Engineer: The target is Protein PBDC1 homolog, with the sequence: MSTFNAETADNLEDIEKQFAVVAVEQAETYWKLLTSVPGSKLRLTKFDDEIYENFMERFPEYKDVERVKKFTEEELKTKEAKERWRKFFTIFEKKIEDYNFGTLLRTDASAEYGQFTTCFVVRLQFYAFEIARNKHGLNDWIVGQK

The starting binder is: MTYEEGVEIVRSMLKDLAKRLGLSEEEYQYLKRKADKKIEKWVKEVREIAGDENPTLGIMDLQSNLTGDFLPYNINR

A model of the two together, with the target as the first chain:
Amino acid sequence: MSTFNAETADNLEDIEKQFAVVAVEQAETYWKLLTSVPGSKLRLTKFDDEIYENFMERFPEYKDVERVKKFTEEELKTKEAKERWRKFFTIFEKKIEDYNFGTLLRTDASAEYGQFTTCFVVRLQFYAFEIARNKHGLNDWIVGQK
Amino acid sequence: MTYEEGVEIVRSMLKDLAKRLGLSEEEYQYLKRKADKKIEKWVKEVREIAGDENPTLGIMDLQSNLTGDFLPYNINR
């Protein structure tokens, strides 16, 4: 797969599209859960508390609830941020099987998923932000929507 | 929410995913059987931990694991 021809290029593009389809389905499932159960009562993984504690320890800027509530996609993609996130991932890579899959994260907990309120992130980044959002009750407004 | 309601949300997602990915009926039934085993195991394990008090414990981890079996990236590795 590292050497391309027309058939190989088509297969790789198909695979990227299928990852996007999976990410959309995952986001739709999460939204259904949030409409059904207040986020503050959701437990997304068996390791939610450990993820939250390590997230706060390694990213003290996100102890500020407003920074967890709303962030920019760009702040996750600086050279410094990528390195800090890489170190965070190594903590959980044996505990969260699919920690590095791409998935969709809302950039603003007060917004629905949308073209301008959604970014692709690594799955463990999704857990870090959404666990923190749920612990702070930032997603509770969603219950009963749809 | 009950376990049955949460499981149905996940199963509906897998059915929609198979359709969007264009899987054959044989591929879908194979993956569905694998998914059903994982769902049964998850329900049993969470009931032991939390009874009926927390039927969503680890549901996103379950959902992610199930969709991982459908990812062509894993299929092609």

Analyst: Every structure and outcome here is a computed prediction, not a measurement.

Engineer: Weaker or stronger: the binder with M13G/N54D?

Analyst: Much stronger, as predicted, so it becomes the parent sequence for the next trial. In binder helix 1, M13 lies against target E25 and T29, which glycine hardly reaches. In a binder loop, D54 turns a glancing contact with target R43 into a salt bridge. Less crowding or better charge pairing could explain the gain, but this trial cannot separate them.

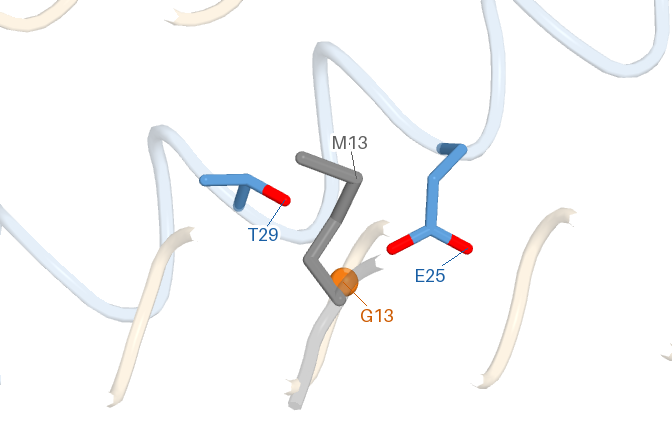
M13G near target E25 and T29, with the old side chain gray, the new one orange and target residues blue. In every panel, a dashed line is a polar contact in that particular model; a bond that most other predictions lack is treated as absent in the text.

Engineer: How does the S64N variant bind compared with the parent sequence?

Analyst: It is predicted to bind about as well, and is not kept. In binder helix 3, asparagine trades serine's hydrogen bond to target R123 for one to Y127 and adds contact with Q26. Meanwhile, binder M60 and D61 lose their backbone bonds to target Y127, so the changes may cancel.

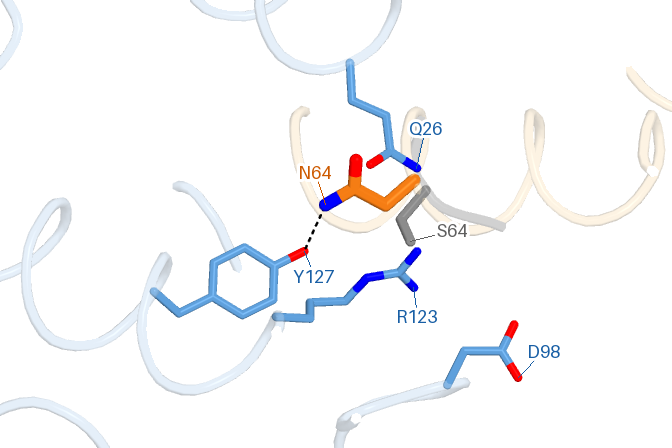
S64N beside target Q26, D98, R123 and Y127.

Engineer: Is M60Q/D61W affinity-enhancing, affinity-reducing or neutral?

Analyst: Sharply affinity-reducing in the prediction, so the parent stays. Both original residues, early in helix 3, make backbone hydrogen bonds with target L44, and methionine nestles against target Y30, L33 and L44. The variant has no reliable bound structure. Lost hydrophobic packing, tryptophan's bulk or both could be responsible.

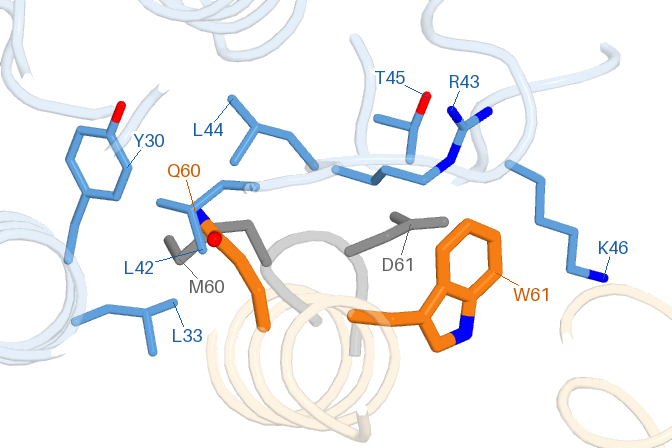
M60Q/D61W with target Y30, L33 and L42 through K46.

Engineer: Does L17P make the binder weaker or stronger?

Analyst: Far weaker, by prediction, and it is dropped. Binder L17 rests on target V21, V22 and E25, while the variant cannot be placed with confidence. Proline probably disrupts helix 1 as well as removing that packing.

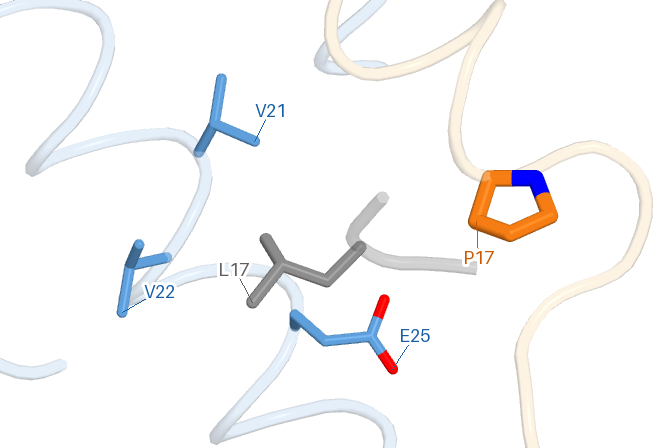
L17P laid onto the earlier design's pose, near target V21, V22 and E25.

Engineer: Describe how Q63F binds relative to the parent.

Analyst: It is predicted to bind more tightly, and is carried forward. Binder Q63, in helix 3, touches target Q26 and hydrogen bonds to T29. Phenylalanine gives up that bond but covers both residues and reaches target E25. Broader packing along this target helix plausibly outweighs the polar contact.

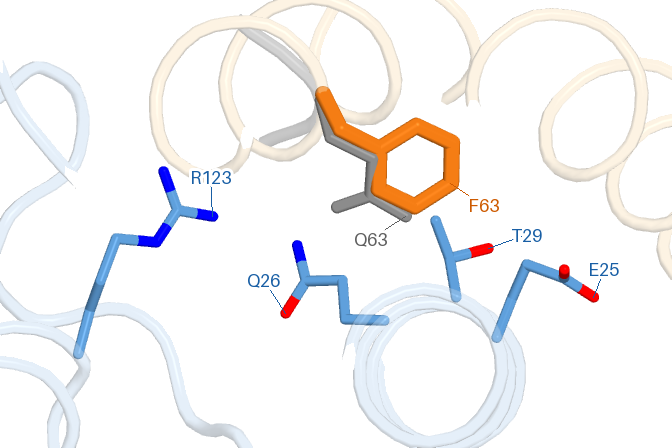
Q63F with target E25, Q26, T29 and R123.

Engineer: How would you classify R20K/S64N?

Analyst: Neutral for predicted affinity, so neither mutation is kept. In helix 1, lysine preserves arginine's contact with target V21 and its salt bridges to E25 and E28. Binder S64 already bonds to target Y127 in this parent, and asparagine's extra contacts with target Q26 and R123 bring no evident benefit.

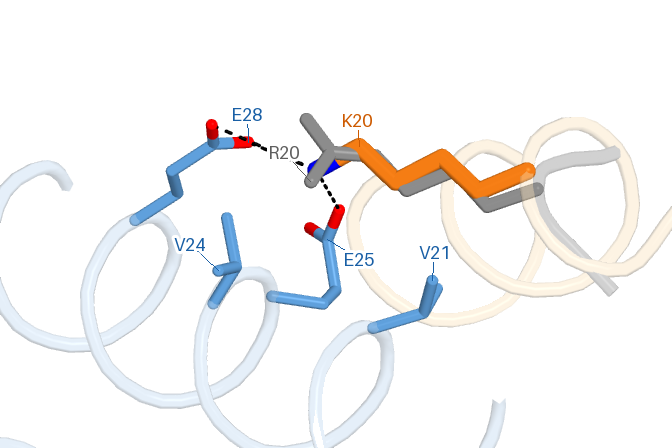
R20K near target V21, V24, E25 and E28.

Engineer: Weaker or stronger with S64F/N74L?

Analyst: Neither, as modelled, and the parent stands. Binder F64 replaces the hydrogen bond to target Y127 with packing across Q26, T103, R123, F126 and Y127. Farther along helix 3, L74 meets target Q18, where asparagine has no steady partner. Binder P72 and Y73 lose contacts, however, perhaps offsetting those additions.

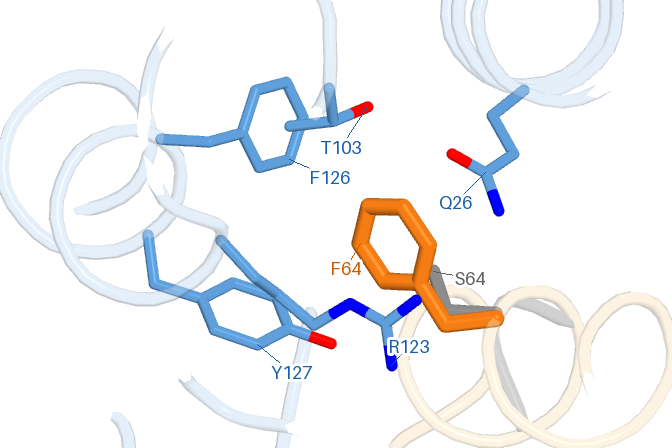
S64F among target Q26, T103, R123, F126 and Y127.

Engineer: How does G13T compare with the parent?

Analyst: It is expected to bind more weakly, so glycine stays. Threonine touches target E25 and hydrogen bonds to T29, both of which glycine only grazes, but binder T56 loses its bond to the backbone of target K41. A side chain here may keep the binder from seating as well.

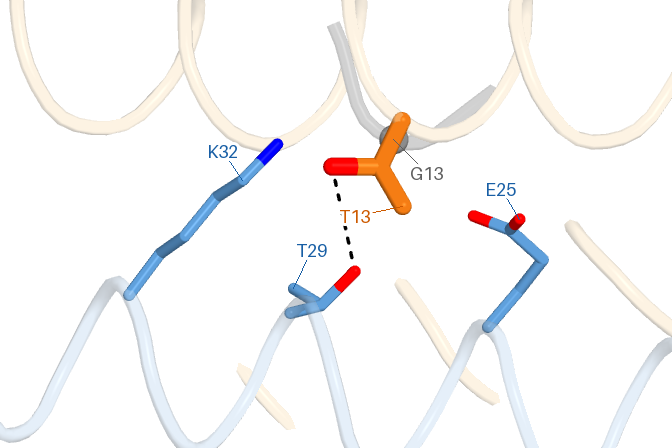
G13T beside target E25, T29 and K32.

Engineer: Does G58D enhance affinity, reduce it or leave it alone?

Analyst: It greatly reduces predicted affinity and is discarded. This loop position keeps its backbone bond to target R43, and aspartate adds contact with target T45 and a salt bridge to K46. Yet binder T56 loses its bonds to the backbone of target K41 and R43. Glycine may permit a loop shape that matters more than the added charge pair.

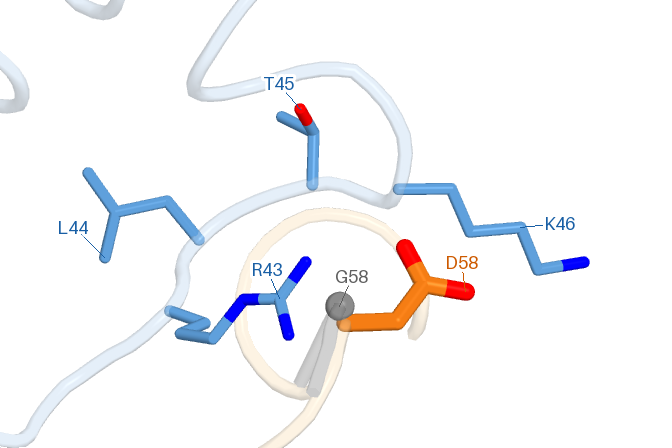
G58D alongside target R43, L44, T45 and K46.

Engineer: Is the N76Y binder weaker or stronger?

Analyst: Neither, in the prediction, and it is not adopted. At the end of helix 3, asparagine only brushes target D98 and tyrosine only brushes target F19. The position seems too peripheral for the ring to help.

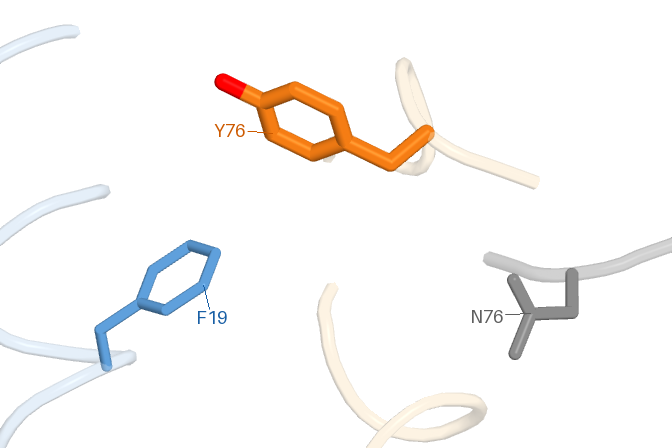
N76Y near target F19, with the old binder laid onto the new pose.

Engineer: Describe binding with R20K alone.

Analyst: Its computed binding matches the parent's, so arginine remains. Both side chains lie against target V21 and pair with E25 and E28, suggesting that either long, positive residue suits this acidic patch.

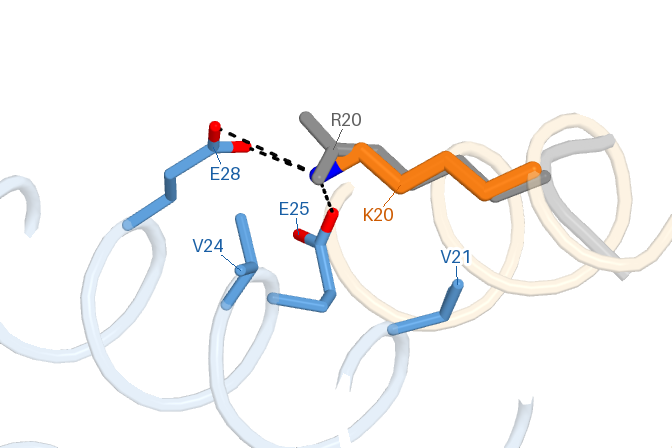
R20K with target V21, V24, E25 and E28.

Engineer: Which class does D16Y/N74K fall into?

Analyst: Predicted neutral, leaving the parent unchanged. Binder D16, in helix 1, sits near the like charge of target E25 but forms a salt bridge with K32. Tyrosine removes both repulsion and attraction, possibly an even trade. Binder position 74 has no stable target contact before or after.

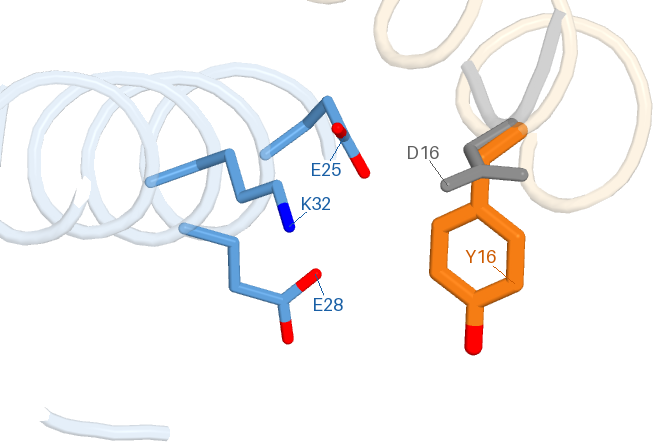
D16Y near target E25, E28 and K32.

Engineer: Weaker or stronger: D54L?

Analyst: Neither, as computed, so aspartate is retained. Leucine leans on target R43 in place of the salt bridge, which therefore looks replaceable. That hints that M13G matters in the first trial, though it does not isolate that mutation.

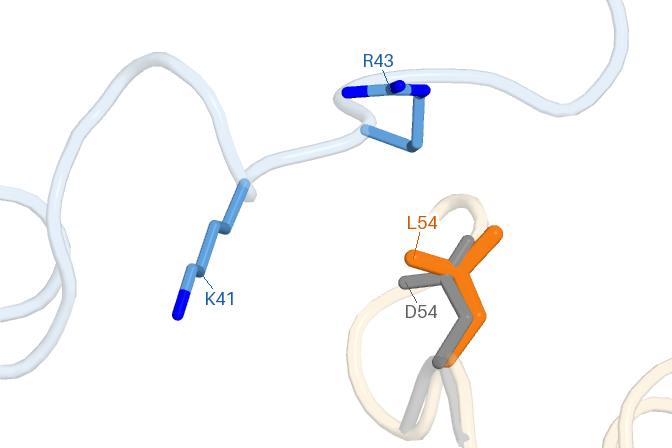
D54L beside target K41 and R43.

Engineer: How does D61I bind next to the parent sequence?

Analyst: Far more weakly, according to the prediction, and it is rejected. Binder D61 pairs its backbone with target L44, touches T45 and hydrogen bonds to Y127. Isoleucine yields no dependable pose, so the cause is uncertain, but a branched, nonpolar side chain probably fits this polar site poorly.

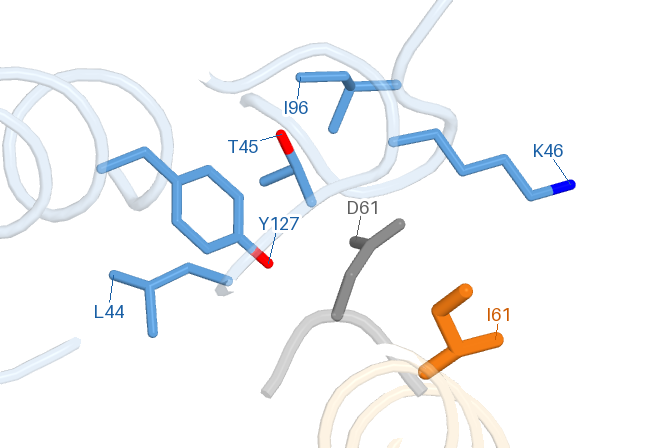
D61I with target L44, T45, K46, I96 and Y127.

Engineer: Classify the effect of I9Y/L57F on affinity.

Analyst: Affinity-reducing, as modelled, so both are dropped. In helix 1, tyrosine keeps isoleucine's contacts with target K32 and L33 and adds a hydrogen bond to S36. In the loop, phenylalanine touches target R43 and K46 as leucine does. Binder D61 loses its bond to target Y127, so either larger side chain may shift the interface.

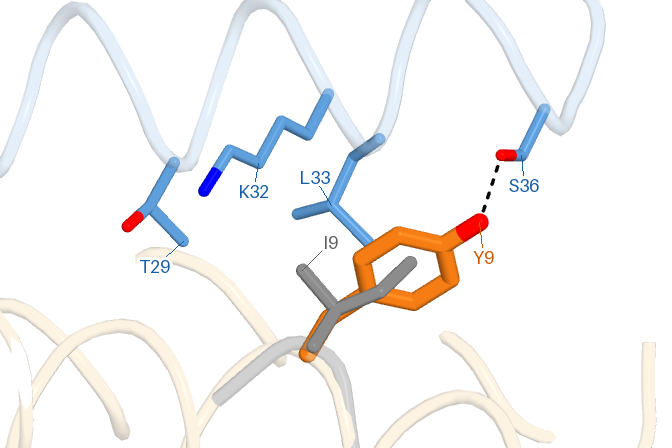
I9Y near target T29, K32, L33 and S36.

Engineer: Is binding weaker or stronger with D54R/T56E?

Analyst: Much weaker, by prediction, and the parent holds. Binder R54 loses the salt bridge to target R43 and brings a like charge near it. Binder E56 loses threonine's packing on target L42 and its bonds to the K41 and R43 backbone. The backbone bond between binder M60 and target L44 also goes. The loop's grip seems to loosen, though neither mutation can be blamed alone.

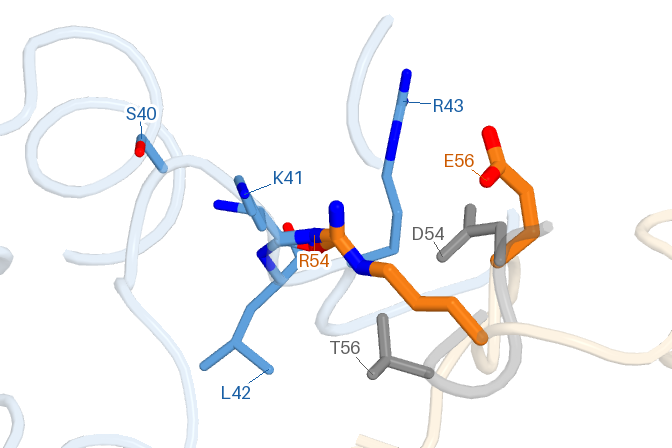
D54R/T56E near target S40 through R43, with the old binder laid onto the new pose.

Engineer: Describe how S64N/P72R compares with the parent.

Analyst: It is predicted to bind more tightly and becomes the parent sequence. Binder N64 again keeps the bond to target Y127 and adds contact with Q26 and R123. Binder P72 touches target Q18, whereas R72 forms salt bridges with target E97 and D98. Since S64N changes little in earlier trials, P72R is the likelier cause, through charge pairing or removing a proline from helix 3.

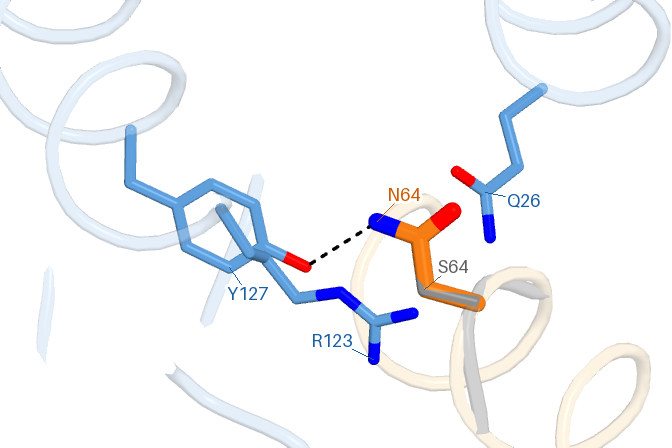
S64N beside target Q26, R123 and Y127.

Engineer: Is N64M/I75E enhancing, reducing or neutral?

Analyst: Neutral in computed affinity, so it is not kept. Methionine loses asparagine's bond to target Y127 but reaches T103 and F126. Near the end of helix 3, glutamate largely gives up isoleucine's packing on target I15 and F19. These changes could offset each other or both be minor.

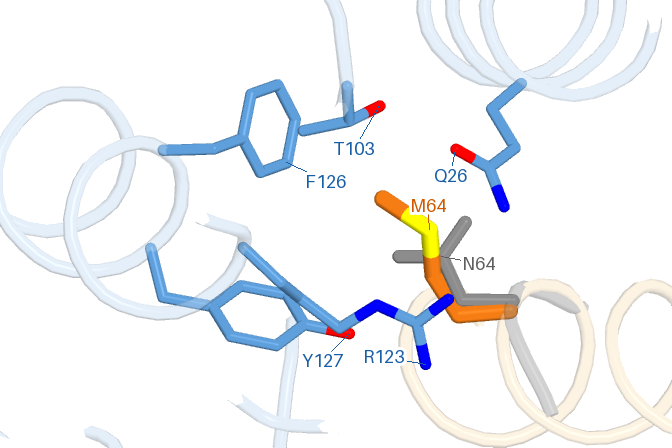
N64M among target Q26, T103, R123, F126 and Y127.

Engineer: Weaker or stronger: the binder with N64F/R72Y?

Analyst: Neither, as predicted, and the parent remains. Binder F64 exchanges the bond to target Y127 for wider packing, while binder Y72 loses the salt bridges to target E97 and D98 and finds no steady partner. Perhaps removing proline matters more than arginine's charge, or perhaps phenylalanine compensates.

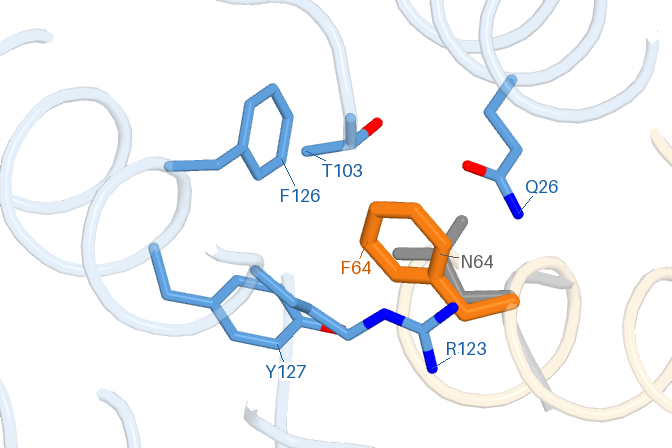
N64F with target Q26, T103, R123, F126 and Y127.

Engineer: Which design ranks best overall?

Analyst: The one carrying M13G/N54D/Q63F/S64N/P72R. It is predicted to bind far better than the start, with a confidently modelled interface. Its sequence is: MTYEEGVEIVRSGLKDLAKRLGLSEEEYQYLKRKADKKIEKWVKEVREIAGDEDPTLGIMDLFNNLTGDFLRYNINR

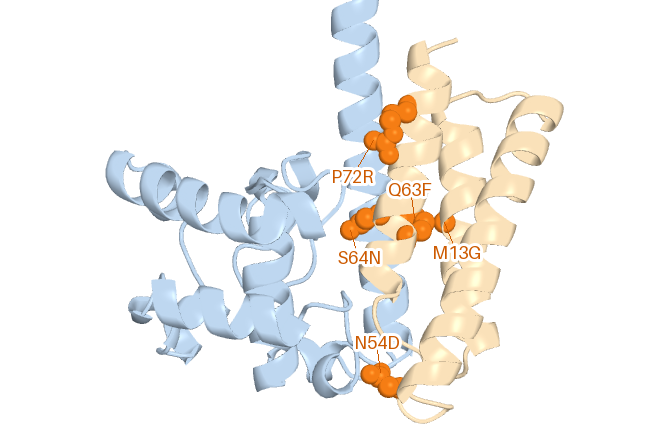
The whole final complex, with the target pale blue, the binder pale orange and side chains that differ from the start as orange spheres.

Engineer: What does this target want from a binder?

Analyst: The predictions favor a loop and helix start that hydrogen bond to the backbone of target K41, R43 and L44. On the binder, that means threonine at 56, glycine at 58, hydrophobic methionine at 60 and small, polar aspartate at 61, although 56 and 60 change only in paired mutations.

Along the target helix spanning V21 to L33, they favor glycine at binder position 13, leucine at 17, a positive side chain at 20 and an aromatic ring at 63. Binder 72 appears better without proline, with arginine able to reach target E97 and D98. Binder positions 16, 64, 74 and 76 look tolerant, and 54 accepts aspartate or leucine.

They disfavor proline at binder 17, threonine at 13, aspartate at 58 and isoleucine at 61, along with M60Q/D61W, D54R/T56E and I9Y/L57F. Above all, they favor preserving the loop's fit against the target backbone over adding contacts that disturb it.